# A nanobody against a Spo0E family phosphatase from Tepidibacter

The starting design was a 118-residue nanobody modelled against the helices and N-terminal loop of an aspartyl-phosphate phosphatase, Spo0E family, from Tepidibacter. All structures and binding effects here were computed, not measured.

Target: MILWGFKDRESRESYYENFYREVEETREELNNLITEKNENLSNEEVIKLSQYLDGLILKYQRIIKKFSF

Starting nanobody: EVQLVESGGGLVQPGGSLRLSCAASGYTLGIIGMGWYRQAPGKGREFVAAIWKSGVTNYADSVKGRFTISRDNSKNTVYLQMNSLRAEDTAVYYCAADSLLSLDEPYWGQGTQVTVSS

Modelled complex:
Amino acid sequence: MILWGFKDRESRESYYENFYREVEETREELNNLITEKNENLSNEEVIKLSQYLDGLILKYQRIIKKFSF
Amino acid sequence: EVQLVESGGGLVQPGGSLRLSCAASGYTLGIIGMGWYRQAPGKGREFVAAIWKSGVTNYADSVKGRFTISRDNSKNTVYLQMNSLRAEDTAVYYCAADSLLSLDEPYWGQGTQVTVSS
């Protein structure tokens, strides 16, 4: 994993924190977009961002499982 | 699939500056972060800097304060501004991208040579 080039524990913990923040910022972006689109969950932009967030959460879950502390 | 193309390498004197660019194409919506690694002759590939889609950055200790990574999301391009260059910065610089689909290996560019010499 390119962004996991860190071999020491402190660097890996920083990577997890940054990844978690990426998930939370994406979640906030989705919530804002849903509001902007008047709760139209069938909007193409909302669907695409929701699918991206789902993928991001799944990847994050695999990462924390692989590098459990 | 993601394709990465680096540019901006060259020969520069110690203390000088260079700006590397890396343009991503293909399935770019799944990219969660991009960064730079470097490889000097006879050495392994070393992490330099990375930037997340949210804008969060990470740097190797050896380049902190001298290198700055930035991103233009509208162009799917990342930049590495390298200042106060030293002979030990001489290497092939590789762009790399982490995506939703990648697990153990990132996408890699072809590399661009940076040479710091008098």
């Amino acid at each position: 994993m390119i962004l996991w080039g860190f071999k020491d524990r402190e660097s890996r913990e920083s990577y997890y924190e940054n990844f978690y923040r990426e998930v939370e910022e994406t979640r906030e972006e989705l919530n804002n977009l849903i509001t902007e689109k008047n709760e139209n969950l069938s909007n193409e932009e909302v669907i695409k961002l929701s699918q991206y967030l789902d993928g991001l959460i799944l990847k994050y879950q695999r990462i924390i499982k692989k590098f459990s502390f | 699939e993601v394709q990465l193309v680096e540019s901006g390498g060259g020969l520069v004197q110690p203390g000088g500056s260079l700006r590397l660019s890396c343009a991503a194409s293909g399935y770019t919506l799944g990219i969660i972060g991009m960064g730079w690694y470097r490889q000097a002759p006879g050495k392994g590939r070393e992490f330099v800097a990375a930037i997340w889609k949210s804008g969060v950055t990470n740097y190797a200790d050896s380049v902190k304060g001298r290198f700055t990574i930035s991103r233009d999301n509208s162009k799917n391009t990342v930049y590495l501004q390298m200042n106060s260059l030293r002979a030990e910065d001489t290497a092939v610089y590789y762009c790399a991208a982490d995506s939703l689909l990648s697990l153990d290996e990132p996408y890699w560019g072809q590399g661009t040579q940076v040479t710091v010499s008098s």

Numbering is sequential along each chain, not by an antibody scheme. In CDR1, the binder's Ile32 lay against target Phe19, Tyr52, Leu56 and Lys59. CDR2 covered the helix around target Asn18 and Glu22, CDR3 reached Lys59 and Lys66, and framework Tyr37 and Phe47 met the N-terminal loop. Each mutant was built on, and compared with, the best design so far.

## The CDR2 and CDR3 contacts

Our calculations indicated that N58D with D98L disfavored complex formation. The binder's Asn58 had hydrogen-bonded to target Asn18, while Asp98 had a hydrogen bond to target Tyr15 and a salt bridge to Lys59. Leucine can make neither, though the mutant gave no reliable pose to confirm the cause.

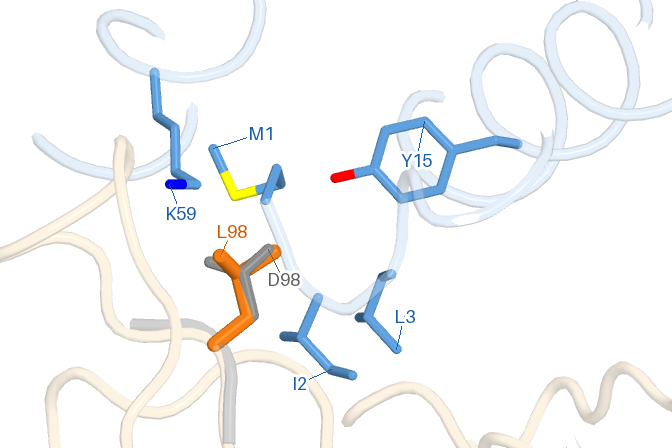
D98L overlaid on the earlier pose near target Tyr15 and Lys59, with the old side chain gray, the new one orange and target residues blue. The close-ups each come from a single predicted structure, whose polar contacts are dashed; the text follows the consensus of the predictions, so the two can differ.

Predicted binding after D98L with L100I was worse than that of the starting design. The binder's Leu100 had rested on target Tyr52, Gly55 and Leu56. Isoleucine kept its hydrophobic character, so losing Asp98 was again a suspect, but the complex could not be placed confidently.

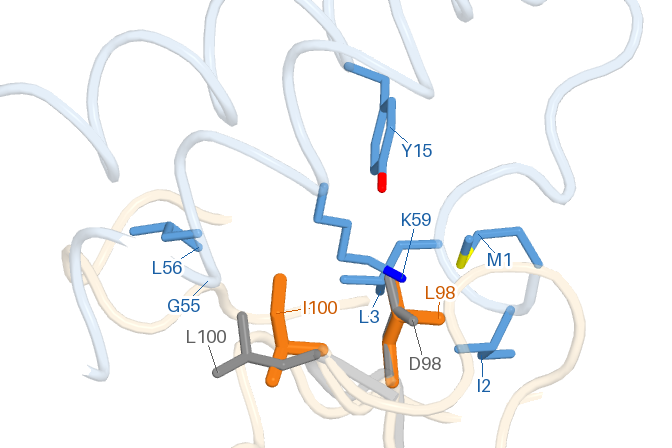
L100I and D98L overlaid on the earlier pose, near target Tyr15, Gly55, Leu56 and Lys59.

Computed affinity after W52V with L100V stood about level with the start. The binder's Trp52 had spread across target Leu3, Tyr15, Asn18, Phe19 and Glu22, far more surface than valine can cover. With the pose uncertain, the contacts could not explain the tie, and the starting design stayed.

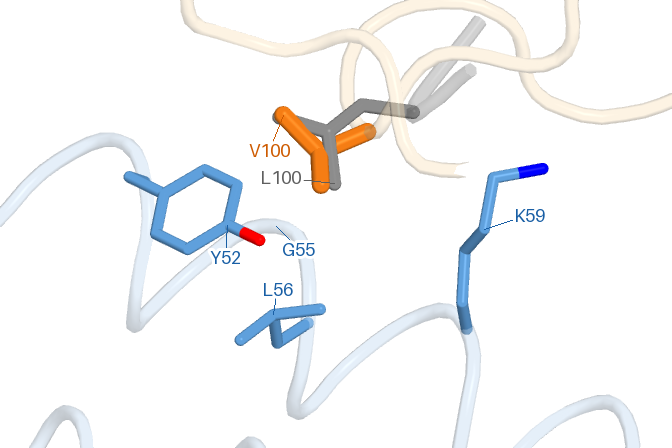
L100V beside target Tyr52, Gly55, Leu56 and Lys59.

## Charges around CDR1 and CDR2

In the calculations, G33D with N58D strongly favored complex formation. The binder's Gly33 had made no steady contact, whereas Asp33 paired with target Arg9. Asp58 kept the hydrogen bond to Asn18, added one to Ser14 and formed a salt bridge with Arg12. The pose shifted, bringing the binder's Tyr37 and Phe47 against those arginines. Charge complementarity plausibly helped, though neither mutation could be credited alone. This became the best design so far.

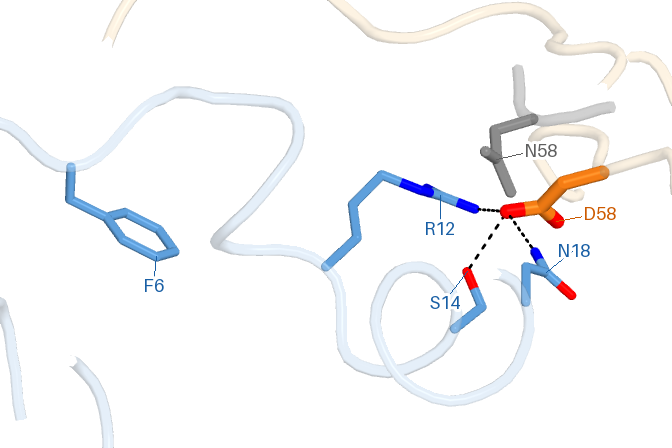
N58D among target Phe6, Arg12, Ser14 and Asn18.

Binding after D33A with K53R was predicted to be better still, and both were kept. In CDR2, Arg53 lay on target Tyr52 as lysine had, but also reached Glu29 for a salt bridge. Ala33 only brushed target Ile2 and Trp4. The pose moved again, putting the binder's Tyr37 and Pro106 against Trp4. The salt bridges to Arg9 and Arg12 both disappeared, so they were apparently dispensable.

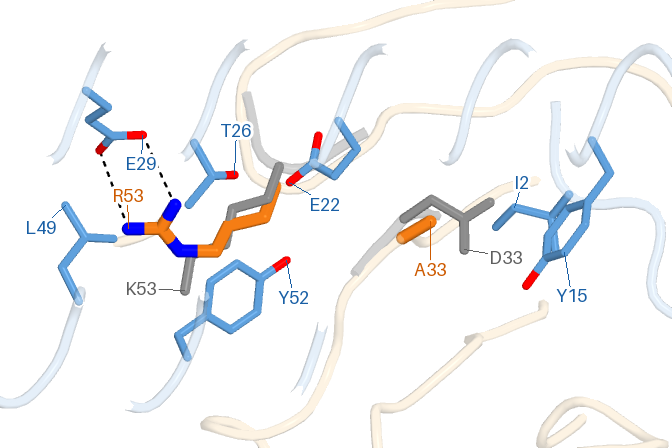
K53R and D33A, with target Ile2, Glu22, Thr26, Glu29 and Tyr52.

## Side-chain size and charge across the loops

Modelled affinity after D98Y with D104Y fell far below that of the best design so far. These CDR3 aspartates had paired with target Lys59 and Lys66, respectively. Bulky, neutral tyrosines could replace neither charge, a likely cause, although no dependable pose emerged.

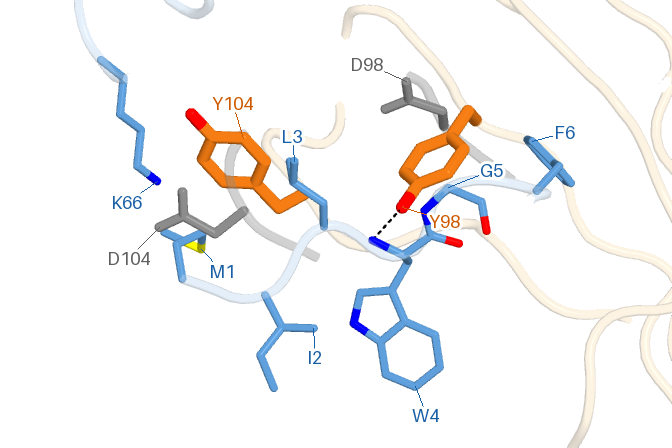
D98Y and D104Y, with target Ile2, Trp4, Phe6 and Lys66.

The calculations showed W52H with L100S strongly disfavoring the complex. The binder's His52 hydrogen-bonded to target Glu22 but gave up tryptophan's broad packing. Ser100 kept Gly55 and gained a backbone hydrogen bond to Arg62, while losing Tyr52 and Leu56. The binder's Ser54 also lost its bonds to Glu22. Since the valine pair had tied earlier, lost hydrophobic character may have mattered more than lost size.

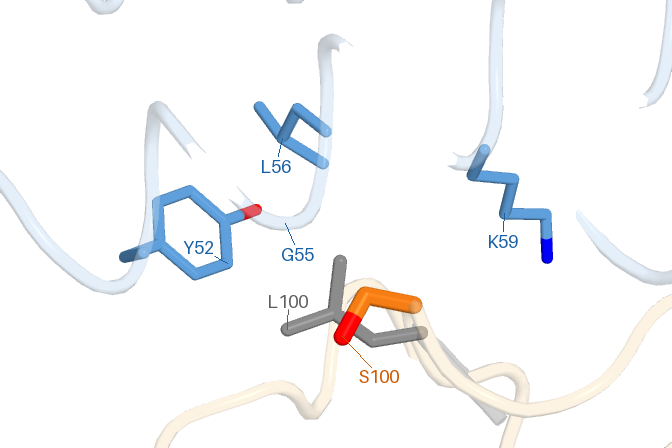
L100S beside target Tyr52, Gly55, Leu56 and Lys59.

Predicted binding after M34Y with S54E was far worse than that of the best design so far. Position 34 in CDR1 went from no steady contact to grazing target Ile2. The binder's Ser54 had hydrogen-bonded to target Glu22 through both backbone and side chain, whereas Glu54 pressed against Glu22 and Glu25. Repulsion was a reasonable explanation, though Tyr34 could also have disturbed the nanobody's core.

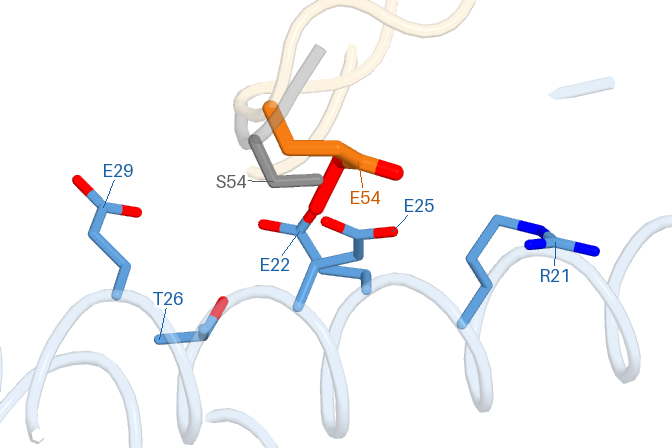
S54E facing target Arg21, Glu22, Glu25, Thr26 and Glu29.

Affinity after D104E was computed to be level with the best design so far. The longer acid kept the salt bridge to target Lys66, suggesting some freedom in reach at this CDR3 position. Asp104 stayed.

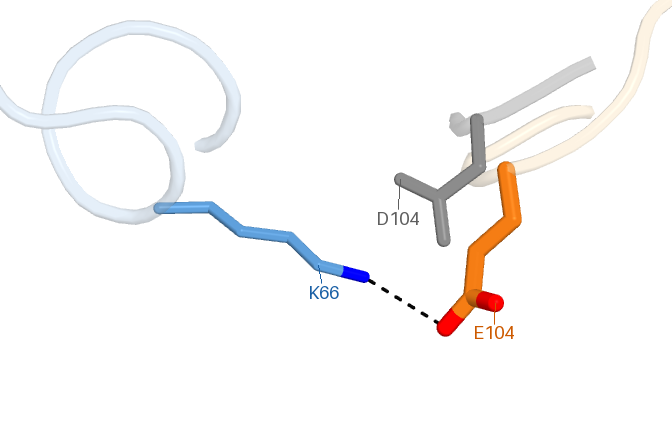
D104E beside target Lys66.

Our calculations indicated that D98L with E105D strongly disfavored complex formation. The binder's Glu105 had only skimmed target Trp4, while Asp98 lay against Trp4 and engaged Tyr15 and Lys59. Losing Asp98 looked the likelier cause, but there was no trustworthy pose to inspect.

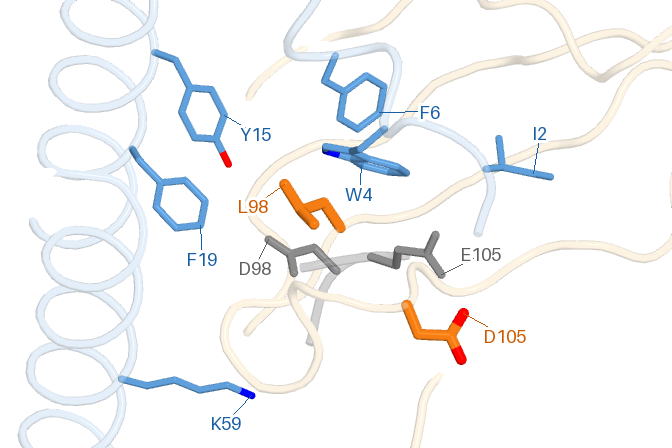
D98L and E105D, with target Trp4, Phe6, Tyr15 and Lys59.

Binding after D98S with D104Y was predicted to be much worse than that of the best design so far. Serine is small and polar, but this pair again removed the binder's charges opposite target Lys59 and Lys66. The placement was again uncertain.

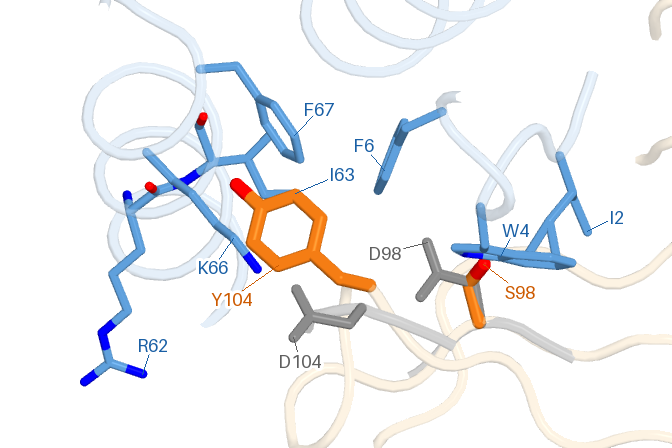
D104Y and D98S overlaid on the earlier pose, near target Trp4, Arg62, Ile63 and Lys66.

## The N-terminal loop and the helical faces

Expected affinity after I31V with A33G stood below that of the best design so far. Binder residue 31 only grazed target Tyr52 in either form. Gly33 lost alanine's light touch on Ile2, and the binder's Pro106 left Trp4, although Tyr37 gained a hydrogen bond to Trp4's backbone. These small changes did not clearly explain the drop, but glycine may have loosened CDR1.

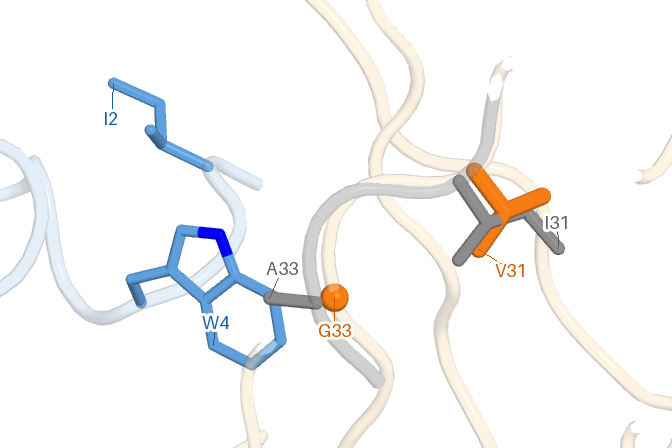
A33G and I31V, with target Ile2 and Trp4.

In the calculations, R53K with D104S disfavored the complex. The binder's Lys53 still lay on target Tyr52 but no longer paired with Glu29, and Ser104 had only slight contact with Trp4 and Lys66. Either lost salt bridge could have been responsible.

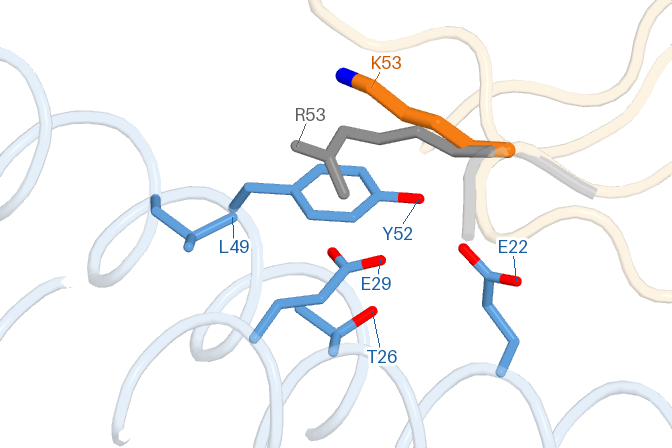
R53K near target Glu22, Thr26, Glu29, Leu49 and Tyr52.

Modelled binding after S54D with L100Y was far worse than that of the best design so far. The binder's Asp54 gained a salt bridge to target Arg21 but sat close to the like charges of Glu22 and Glu25. Tyr100 lay on Tyr52, Gly55 and Lys59 and bonded to Arg62 through its backbone, yet lost Leu56. The binder's Ile32 also came away from Tyr52, and Trp52 from Glu22. Both repulsion and poorer packing may have contributed.

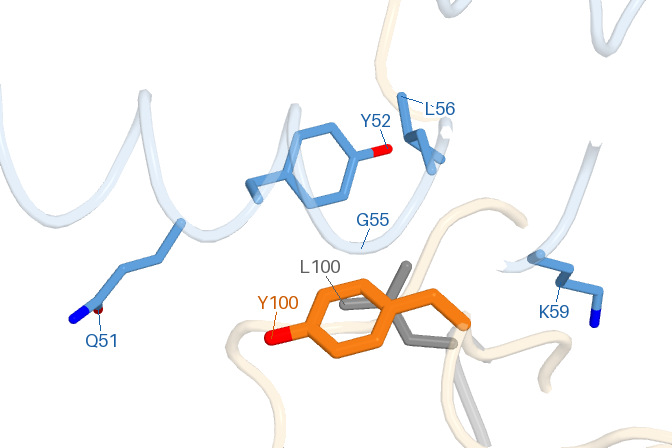
L100Y among target Gln51, Tyr52, Gly55, Leu56 and Lys59.

Predicted affinity after D98I alone stood far below that of the best design so far, with no credible pose. This isolated the position: isoleucine could supply neither the hydrogen bond to target Tyr15 nor the charge for Lys59. A need for those interactions would fit every Asp98 replacement tried.

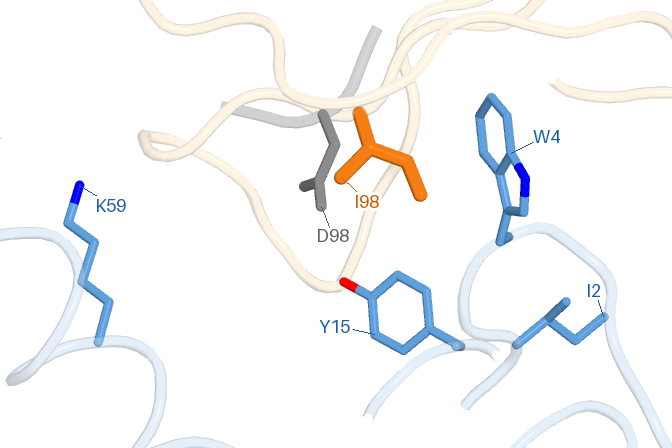
D98I near target Ile2, Trp4, Tyr15 and Lys59.

Our calculations indicated that V56I favored complex formation, and it was carried forward. In CDR2, Val56 had rested on target Arg21, and isoleucine extended that contact to Asn18 and Glu22. Even polar residues offer carbon surface along their side chains, which the extra methylene probably helped cover.

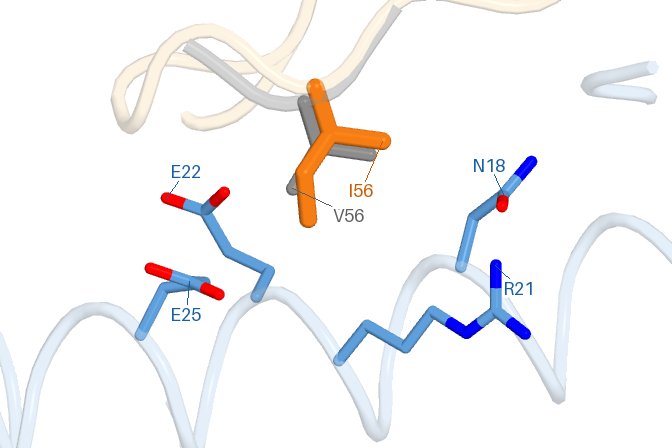
V56I against target Asn18, Arg21, Glu22 and Glu25.

Computed binding after S54A with L103I was on par with that of the best design so far, and neither was kept. The binder's Ala54 lost the side-chain hydrogen bond to target Glu22 but retained the backbone one and its contact with Glu25. Leu103 had grazed Lys59, whereas Ile103 settled against Arg62. The serine hydroxyl seemed optional, unless new contacts, including one from the binder's Arg53 to Tyr52, offset its loss.

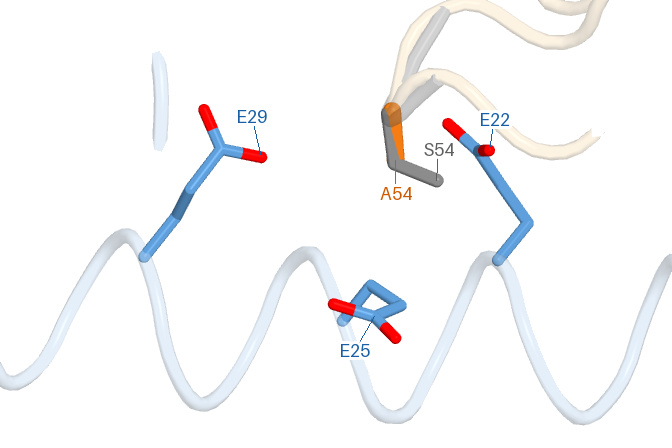
S54A beside target Glu22, Glu25 and Glu29.

## The whole interface

The best design overall was the V56I mutant, carrying G33A, K53R, V56I and N58D relative to the start. Its predicted binding was far better than the starting design's, with moderate confidence in the interface.

Final nanobody: EVQLVESGGGLVQPGGSLRLSCAASGYTLGIIAMGWYRQAPGKGREFVAAIWRSGITDYADSVKGRFTISRDNSKNTVYLQMNSLRAEDTAVYYCAADSLLSLDEPYWGQGTQVTVSS

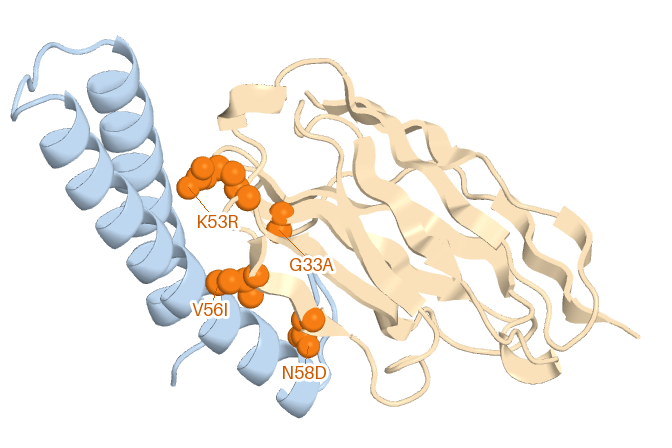
The final complex, with the target pale blue, the binder pale orange and side chains that differ from the start as orange spheres.

The predictions favored acids facing the target's lysines. The clearest case was Asp98 against target Tyr15 and Lys59, followed by Asp or Glu at binder position 104 against Lys66. Opposite the acidic helix, they favored Arg53, which in the final model paired with target Glu22 and Glu29 and hydrogen-bonded to Thr26, along with a small neutral residue at 54. Asp58 suited target Ser14 and Asn18, and Ala33 suited the N-terminal loop, though neither was tested alone.

The favored hydrophobic contacts were Ile32 and Leu100 around target Tyr52 and Leu56, Trp52 over Tyr15 and Phe19, and Ile56 along Asn18, Arg21 and Glu22. Framework Tyr37 held the loop at Ile2 and Phe6. The predictions argued most firmly against replacing Asp98. From paired mutations, they also argued against an acid at 54, a neutral residue at 104, and polar replacements at 52 and 100.